Q: A phenylalanine sits in a loop of this PemK/MazF family toxin, among leucines and small polar residues. What does that surface ask of an 88-residue helical minibinder?

The target is MAEKSPKISPYVPNQQDIIYIDFNPSVGHEIRKRRPALVLSNQGYSRMTHLVVVAPITHAMNNSLRESGFLIRVNNDKIDGFVNPLQFFTYDFQSHHAEFVSVLDTPSFVRAKQTITDILN

The starting binder is MSAKQRLFKLALKLFEDAKNAEDLEIKLETFQNAFASASLMLVPVIKSEKKGTNDSGFTKEQEKIIYELFEISAKQIKKLEKEIKALQ

Structure prediction before any mutation:
Amino acid sequence: MAEKSPKISPYVPNQQDIIYIDFNPSVGHEIRKRRPALVLSNQGYSRMTHLVVVAPITHAMNNSLRESGFLIRVNNDKIDGFVNPLQFFTYDFQSHHAEFVSVLDTPSFVRAKQTITDILN
Amino acid sequence: MSAKQRLFKLALKLFEDAKNAEDLEIKLETFQNAFASASLMLVPVIKSEKKGTNDSGFTKEQEKIIYELFEISAKQIKKLEKEIKALQ
């Protein structure tokens, strides 16, 4: 399935993309931190709203979280970390400077979505 | 073991790990993951309560604990955010 970018338009996040994006800090007025993330929202949503819903990719400092089986290891030359599908963030992708990196392998993406679905229902 | 039951056990462990963490940033992050886990589990809990059914995937005792994890983790996050801000 081919990814399409408009010829002169900025990047619009696609579901299953791994991106860099500027995350808001958890503490007040500190500077945003640029981190990798997995795009959960579809491209139509992003085109319509200018928003993207993401799960962060982290180092998973807590051992219990890392060993839980919920996290998905990203095996990528550019990204080394774990997708955490237990957290979601919604950002305006232009003002948070979303930048395409790669596409997560489909088995890993399906696992992330299934985990969220299993818990929410 | 279902994903719900696995997440319940993880949320309890995250909460304990967060209480015992000494590094404030790690402590905050760990409470944030405990809170996120509880928040996710509350979705089916609240849905079953509104429907008047018993199909959340959790026992009544577990549901009570999930509410407690949600509330206490939220308070700890607010406390830690103030502490970290005060050091900046």

A: Each mutant is compared with the reference, the best design so far. Structures and binding effects are computational predictions, with no experimental measurements behind them.

Q: Take binder swaps R to T at position 6 and L to Q at position 10. Both first-helix residues touch target F70, and L10 also meets S64, L65 and S68.

A: The mutant ranks far worse, with no reliable pose. Polar glutamine may suit that partly greasy patch poorly, though either swap could be responsible.

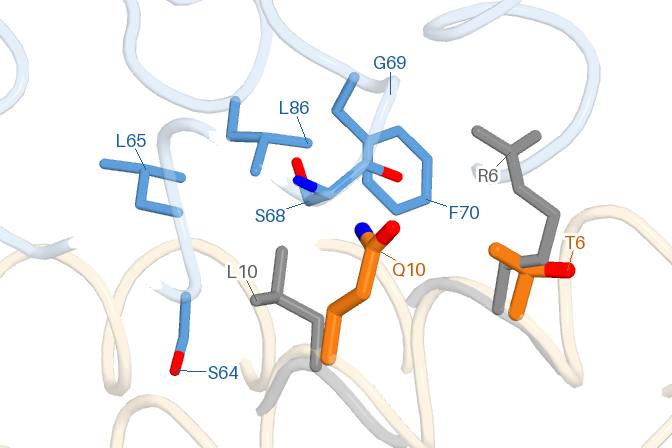
The swaps to T6 and Q10, overlaid on the reference pose near target S64, L65 and F70, with old side chains gray, new ones orange and target residues blue. Dashes in these pictures mark polar contacts in a single prediction; only those that persist from model to model count as bonds in the text.

Q: What about L to I at position 10, E to D at 25 and L to I at 28? Of the latter two, only L28 grazes the target, at S26 and V27.

A: These are strongly disfavored by the calculation. I10 keeps only target S68, and the others make no lasting contact. Branching near the backbone may spoil leucine's fit.

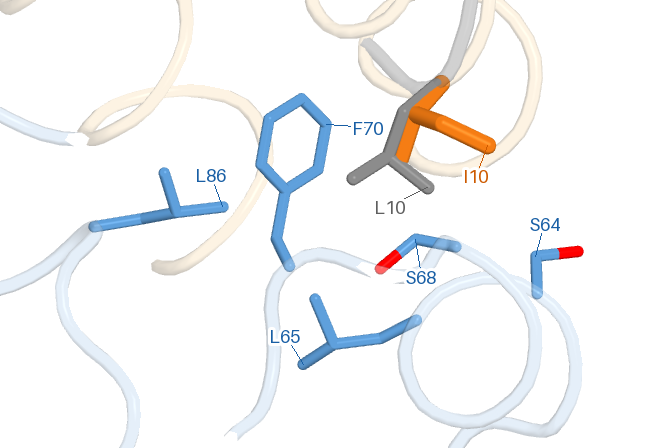
The swap to I10, near target L65, S68 and F70.

Q: Binder D17 hydrogen-bonds to target N62 and S64, while E81 brushes S26 and V27. Suppose D goes to F at position 17, and E to F at 81?

A: Binding is predicted to diminish sharply, and no dependable pose emerges. Phenylalanine cannot make aspartate's hydrogen bonds, a plausible contributor.

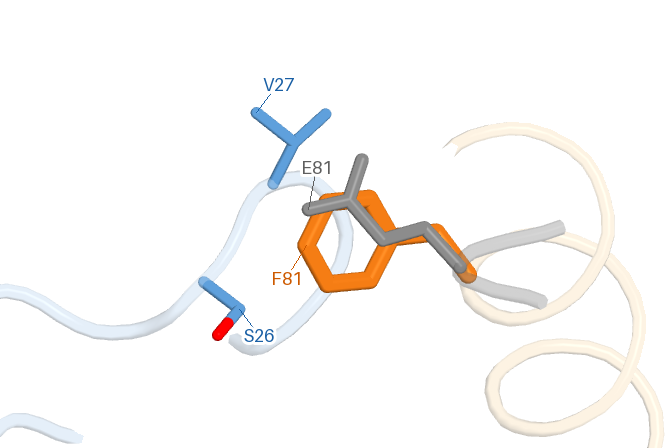
The swap to F81, near target S26 and V27.

Q: And N to L at position 33, with M to F at 41? N33 hydrogen-bonds to target N84 and Q87; M41 skims I119.

A: The pair is predicted to be very harmful, leaving the placement uncertain. Lost hydrogen bonds or added bulk could explain it.

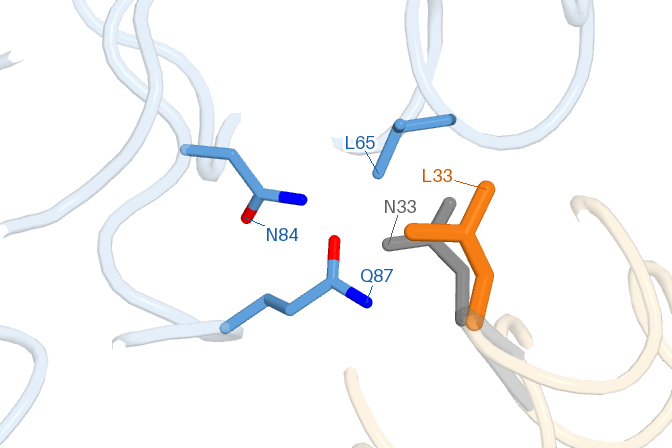
The swap to L33, near target L65, N84 and Q87.

Q: How do K to Y at position 13, M to R at 41 and I to L at 84 fare? The originals meet target S64, I119 (lightly) and V27, respectively.

A: They rank far worse. Without a trustworthy pose, the cause stays unclear.

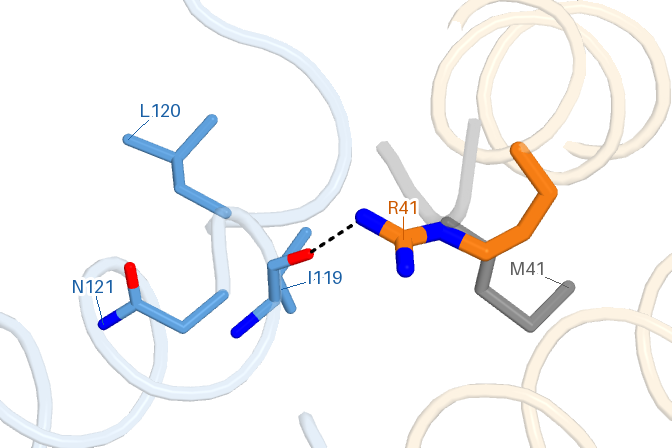
The swap to R41, near target I119, L120 and N121.

Q: In the second helix, L40 rests on target L86 and F88, and V43 on L120. What of L to I at position 40 and V to A at 43?

A: This mutant ranks worse. I40 trades target F88 for I119, and A43 loses L120, as does binder P44. Alanine is probably too short to cover that hydrophobic spot.

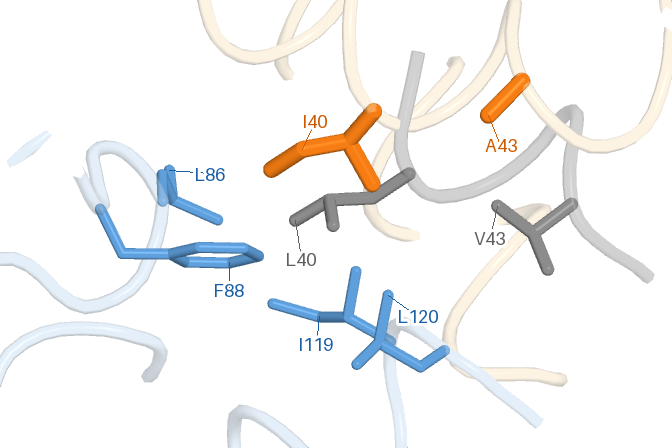
The swaps to I40 and A43, near target L86, F88, I119 and L120.

Q: Consider A to E at position 3, R to P at 6 and P to R at 44. A3 grazes target F70, D118 and I119; R6 lies against F70, and P44 against L120.

A: The calculation heavily disfavors them. E3 reaches target F70 and D118, likely repelling the latter. P6 retains F70 but may strain its helix, while R44 leaves L120 and only brushes N121.

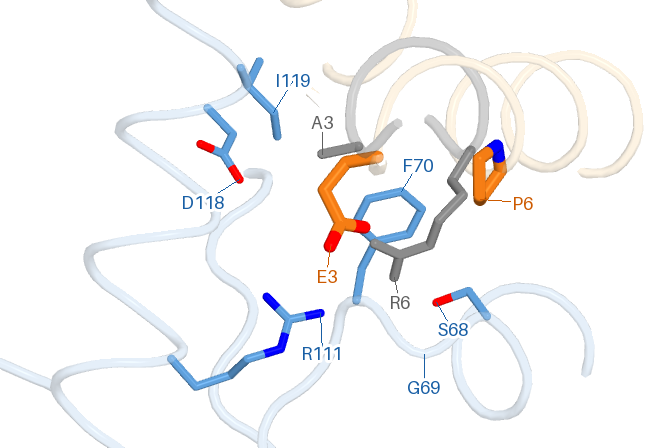
The swaps to E3 and P6, near target F70, R111 and D118.

Q: What happens with E to H at position 25, which has no stable contact, and M to F at 41, beside target I119?

A: A large loss of binding is predicted, with no convincing pose. Both mutants carrying F41 fare badly, but neither isolates it.

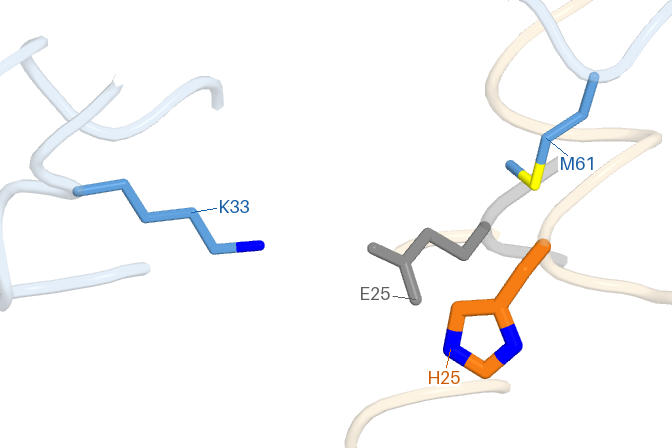
The swap to H25, near target K33 and M61.

Q: Try E to I at position 29, K to Q at 85 and Q to T at 88. E29 lightly touches target M61, and the others V27.

A: They are predicted to be harmless, ranking about level, and are not kept. I29 loses contact, Q85 skims target V27 and G28, and T88 rests on G28. These peripheral positions seem tolerant.

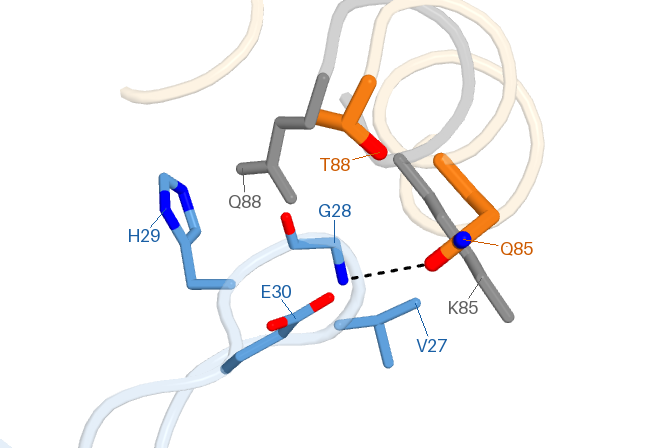
The swaps to Q85 and T88, near target V27, G28 and H29.

Q: Binder L7 nestles among target F70, L86 and I119, A36 grazes L86 and Q87, and I84 meets V27. What about L to R at position 7, A to D at 36 and I to G at 84?

A: The mutant ranks far worse and has no credible pose. Charges against hydrophobic residues are probably costly, and glycine can weaken a helix.

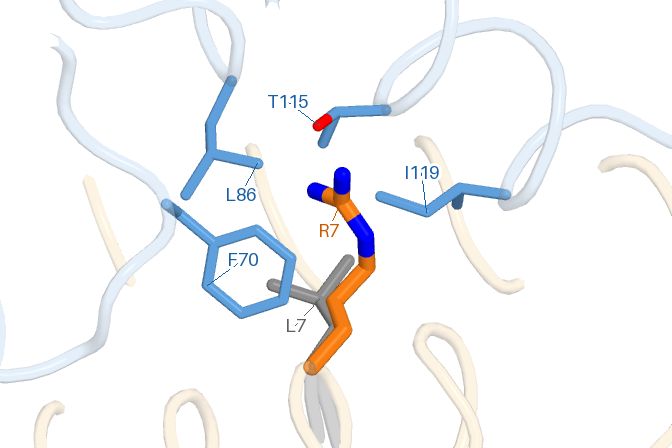
The swap to R7, overlaid on the reference pose near target F70, L86 and I119.

Q: And Q to E at position 32, with N to Q at 33? Q32 brushes target S26 and Q87; N33 bonds to N84 and Q87.

A: This pair is favored by the calculation and becomes the reference. E32 only grazes target Q87. Q33 keeps the N84 hydrogen bond and lies against L65 and Q87, so its extra methylene may add packing without sacrificing polarity.

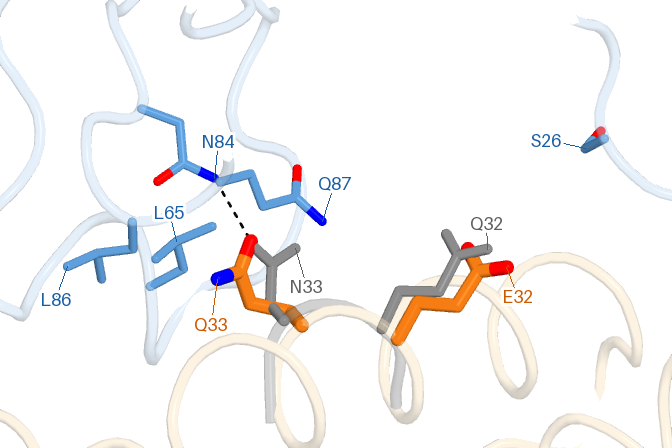
The swaps to E32 and Q33, near target L65, N84 and Q87.

Q: Now L to I at position 10, K to I at 13 and P to W at 44? L10 occupies the target's L65 and F70 patch, K13 skims S64, and P44 meets L120.

A: They are predicted to be very harmful, and the pose is unresolved. I10 is again a suspect, alongside the bulky tryptophan.

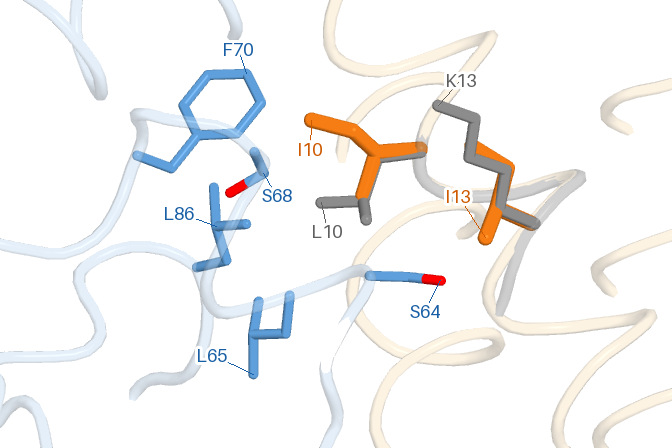
The swaps to I10 and I13, overlaid on the reference pose near target S64, L65 and F70.

Q: Take K to R at position 4, R to T at 6 and Q to Y at 33. K4 touches target I119 and bonds to N121's backbone. R6 touches F70 and bonds to the S68 and G69 backbone, while Q33 bonds to N84.

A: The result ranks far worse. R4 bonds to the backbone of target I119 and N121. T6 and Y33 keep their packing but lose their hydrogen bonds, which may explain the drop.

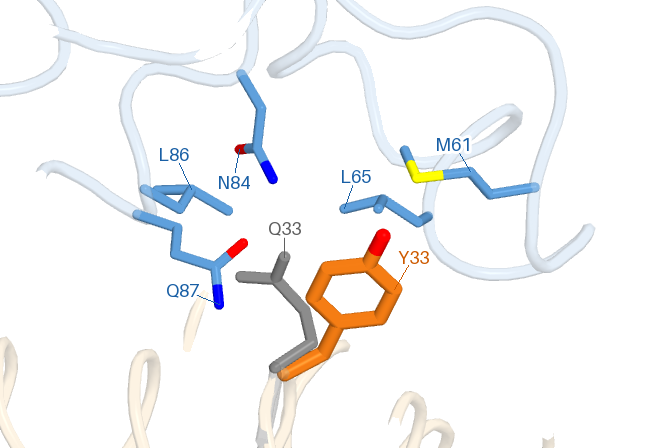
The swap to Y33, near target L65, N84 and Q87.

Q: What of L to H at position 10, against target L65 and F70, and I to T at 84, now just brushing V27 and G28?

A: Predicted binding diminishes greatly, without a reliable pose. Every replacement for L10 has fared badly, always with other swaps, suggesting that both its shape and its hydrophobicity count.

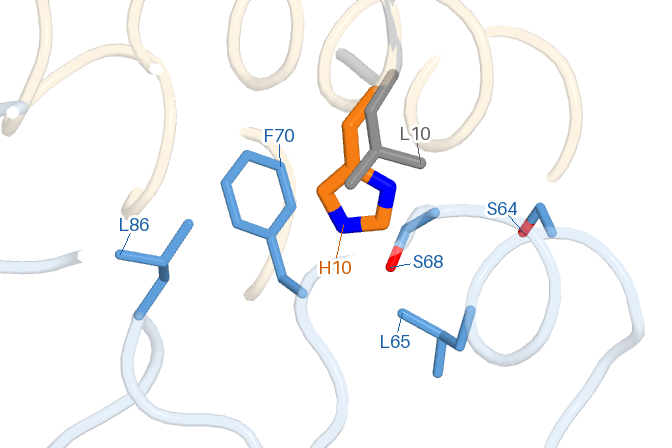
The swap to H10, near target S64, L65 and F70.

Q: Suppose P goes to R at position 44, on target L120, and I to L at 84, beside V27?

A: That is strongly disfavored by the calculation. R44 merely skims target I119 and L120, L84 makes no lasting contact, and binder V43 loses L120. Compact proline may let the two surfaces sit closer.

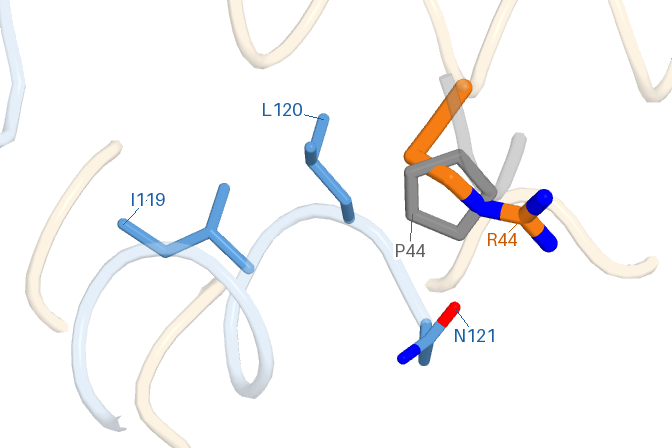
The swap to R44, near target I119, L120 and N121.

Q: How about A to Q at position 3, E to D at 25 and I to F at 26? A3 grazes target F70, D118 and I119, E25 brushes H29, and I26 has no stable partner.

A: Together they are predicted to boost binding, giving a new reference. Q3 hydrogen-bonds to target T115 and rests on D118, D25 bonds to H29, and F26 covers M61, N62 and N63. Binder D17 and Q33 lose their bonds to target N62 and N84, but the broader interface probably compensates. No single swap can claim the credit.

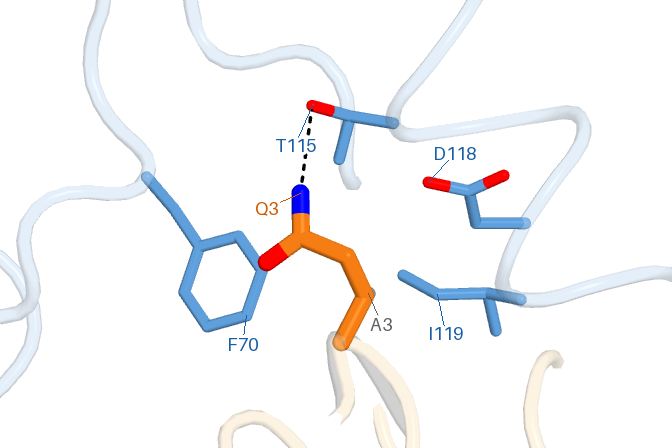
The swap to Q3, near target T115, D118 and I119.

Q: Binder L14 now contacts target N63, S64 and L65, and A36 skims L86 and Q87. What about L to Q at position 14 and A to E at 36?

A: This mutant ranks far worse. Q14 only brushes target S64, E36 has no persistent contact, and binder D17 loses N63 and its S64 backbone bond. Removing leucine likely loosens the grip on this stretch.

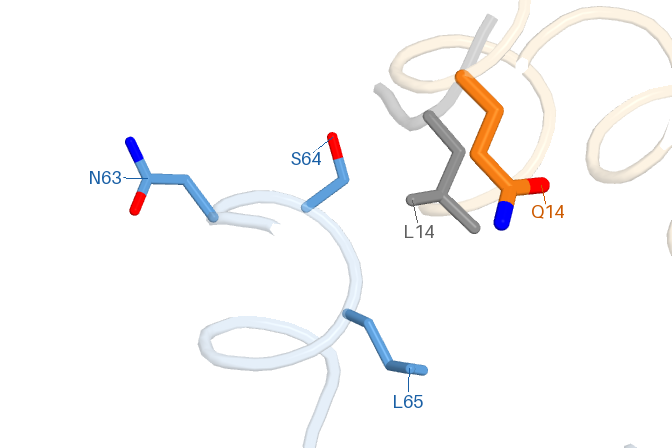
The swap to Q14, near target N63, S64 and L65.

Q: And Q to A at position 3, L to A at 7 and E to A at 81? Q3 bonds to target T115, L7 meets F70, L86 and I119, and E81 touches V27.

A: The trio is predicted to be harmful. A3 loses the bond, A7 keeps target F70 and I119 but misses L86, and A81 retains V27. The shorter side chains presumably underfill the site.

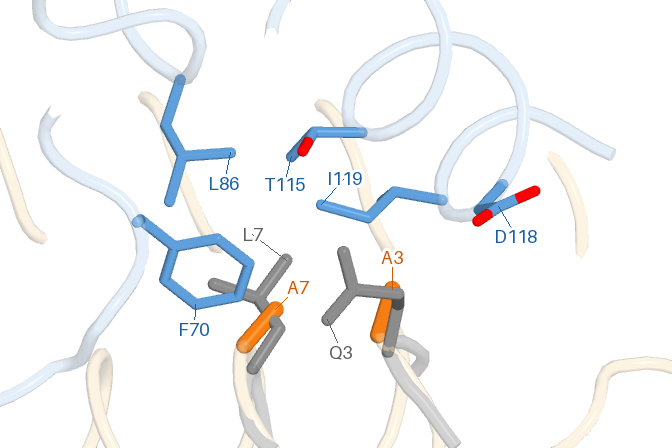
The swaps to A3 and A7, near target F70, L86, T115 and I119.

Q: Which design comes out best?

A: The one carrying Q3, D25, F26, E32 and Q33. It ranks far better than the start, with a confidently predicted interface.

Its sequence is MSQKQRLFKLALKLFEDAKNAEDLDFKLETFEQAFASASLMLVPVIKSEKKGTNDSGFTKEQEKIIYELFEISAKQIKKLEKEIKALQ

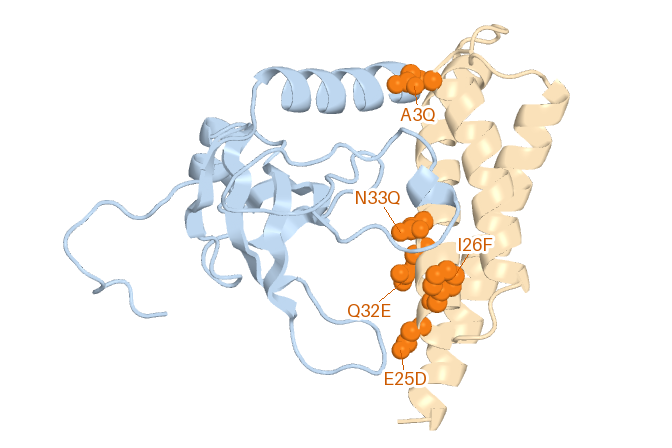
The final complex, with the target pale blue, the binder pale orange and side chains differing from the start as orange spheres.

Q: So what does this target want?

A: The predictions favor leucines at binder positions 7, 10, 14 and 40, covering target L65, F70, L86, F88 and I119, with compact V43 and P44 on L120. An aromatic at 26 appears to suit the target's M61 to N63 loop.

Around that core they favor hydrogen-bonding side chains: Q3 to target T115, K4 and R6 to the N121 and S68 backbone, D17 to S64, D25 to H29, and Q33, in the final model, to N63.

They argue against shrinking, reshaping or making the leucines polar, against bulk at 41 or 44, and against acids at 36 or facing target D118. Since swaps always come in groups, each preference remains an inference.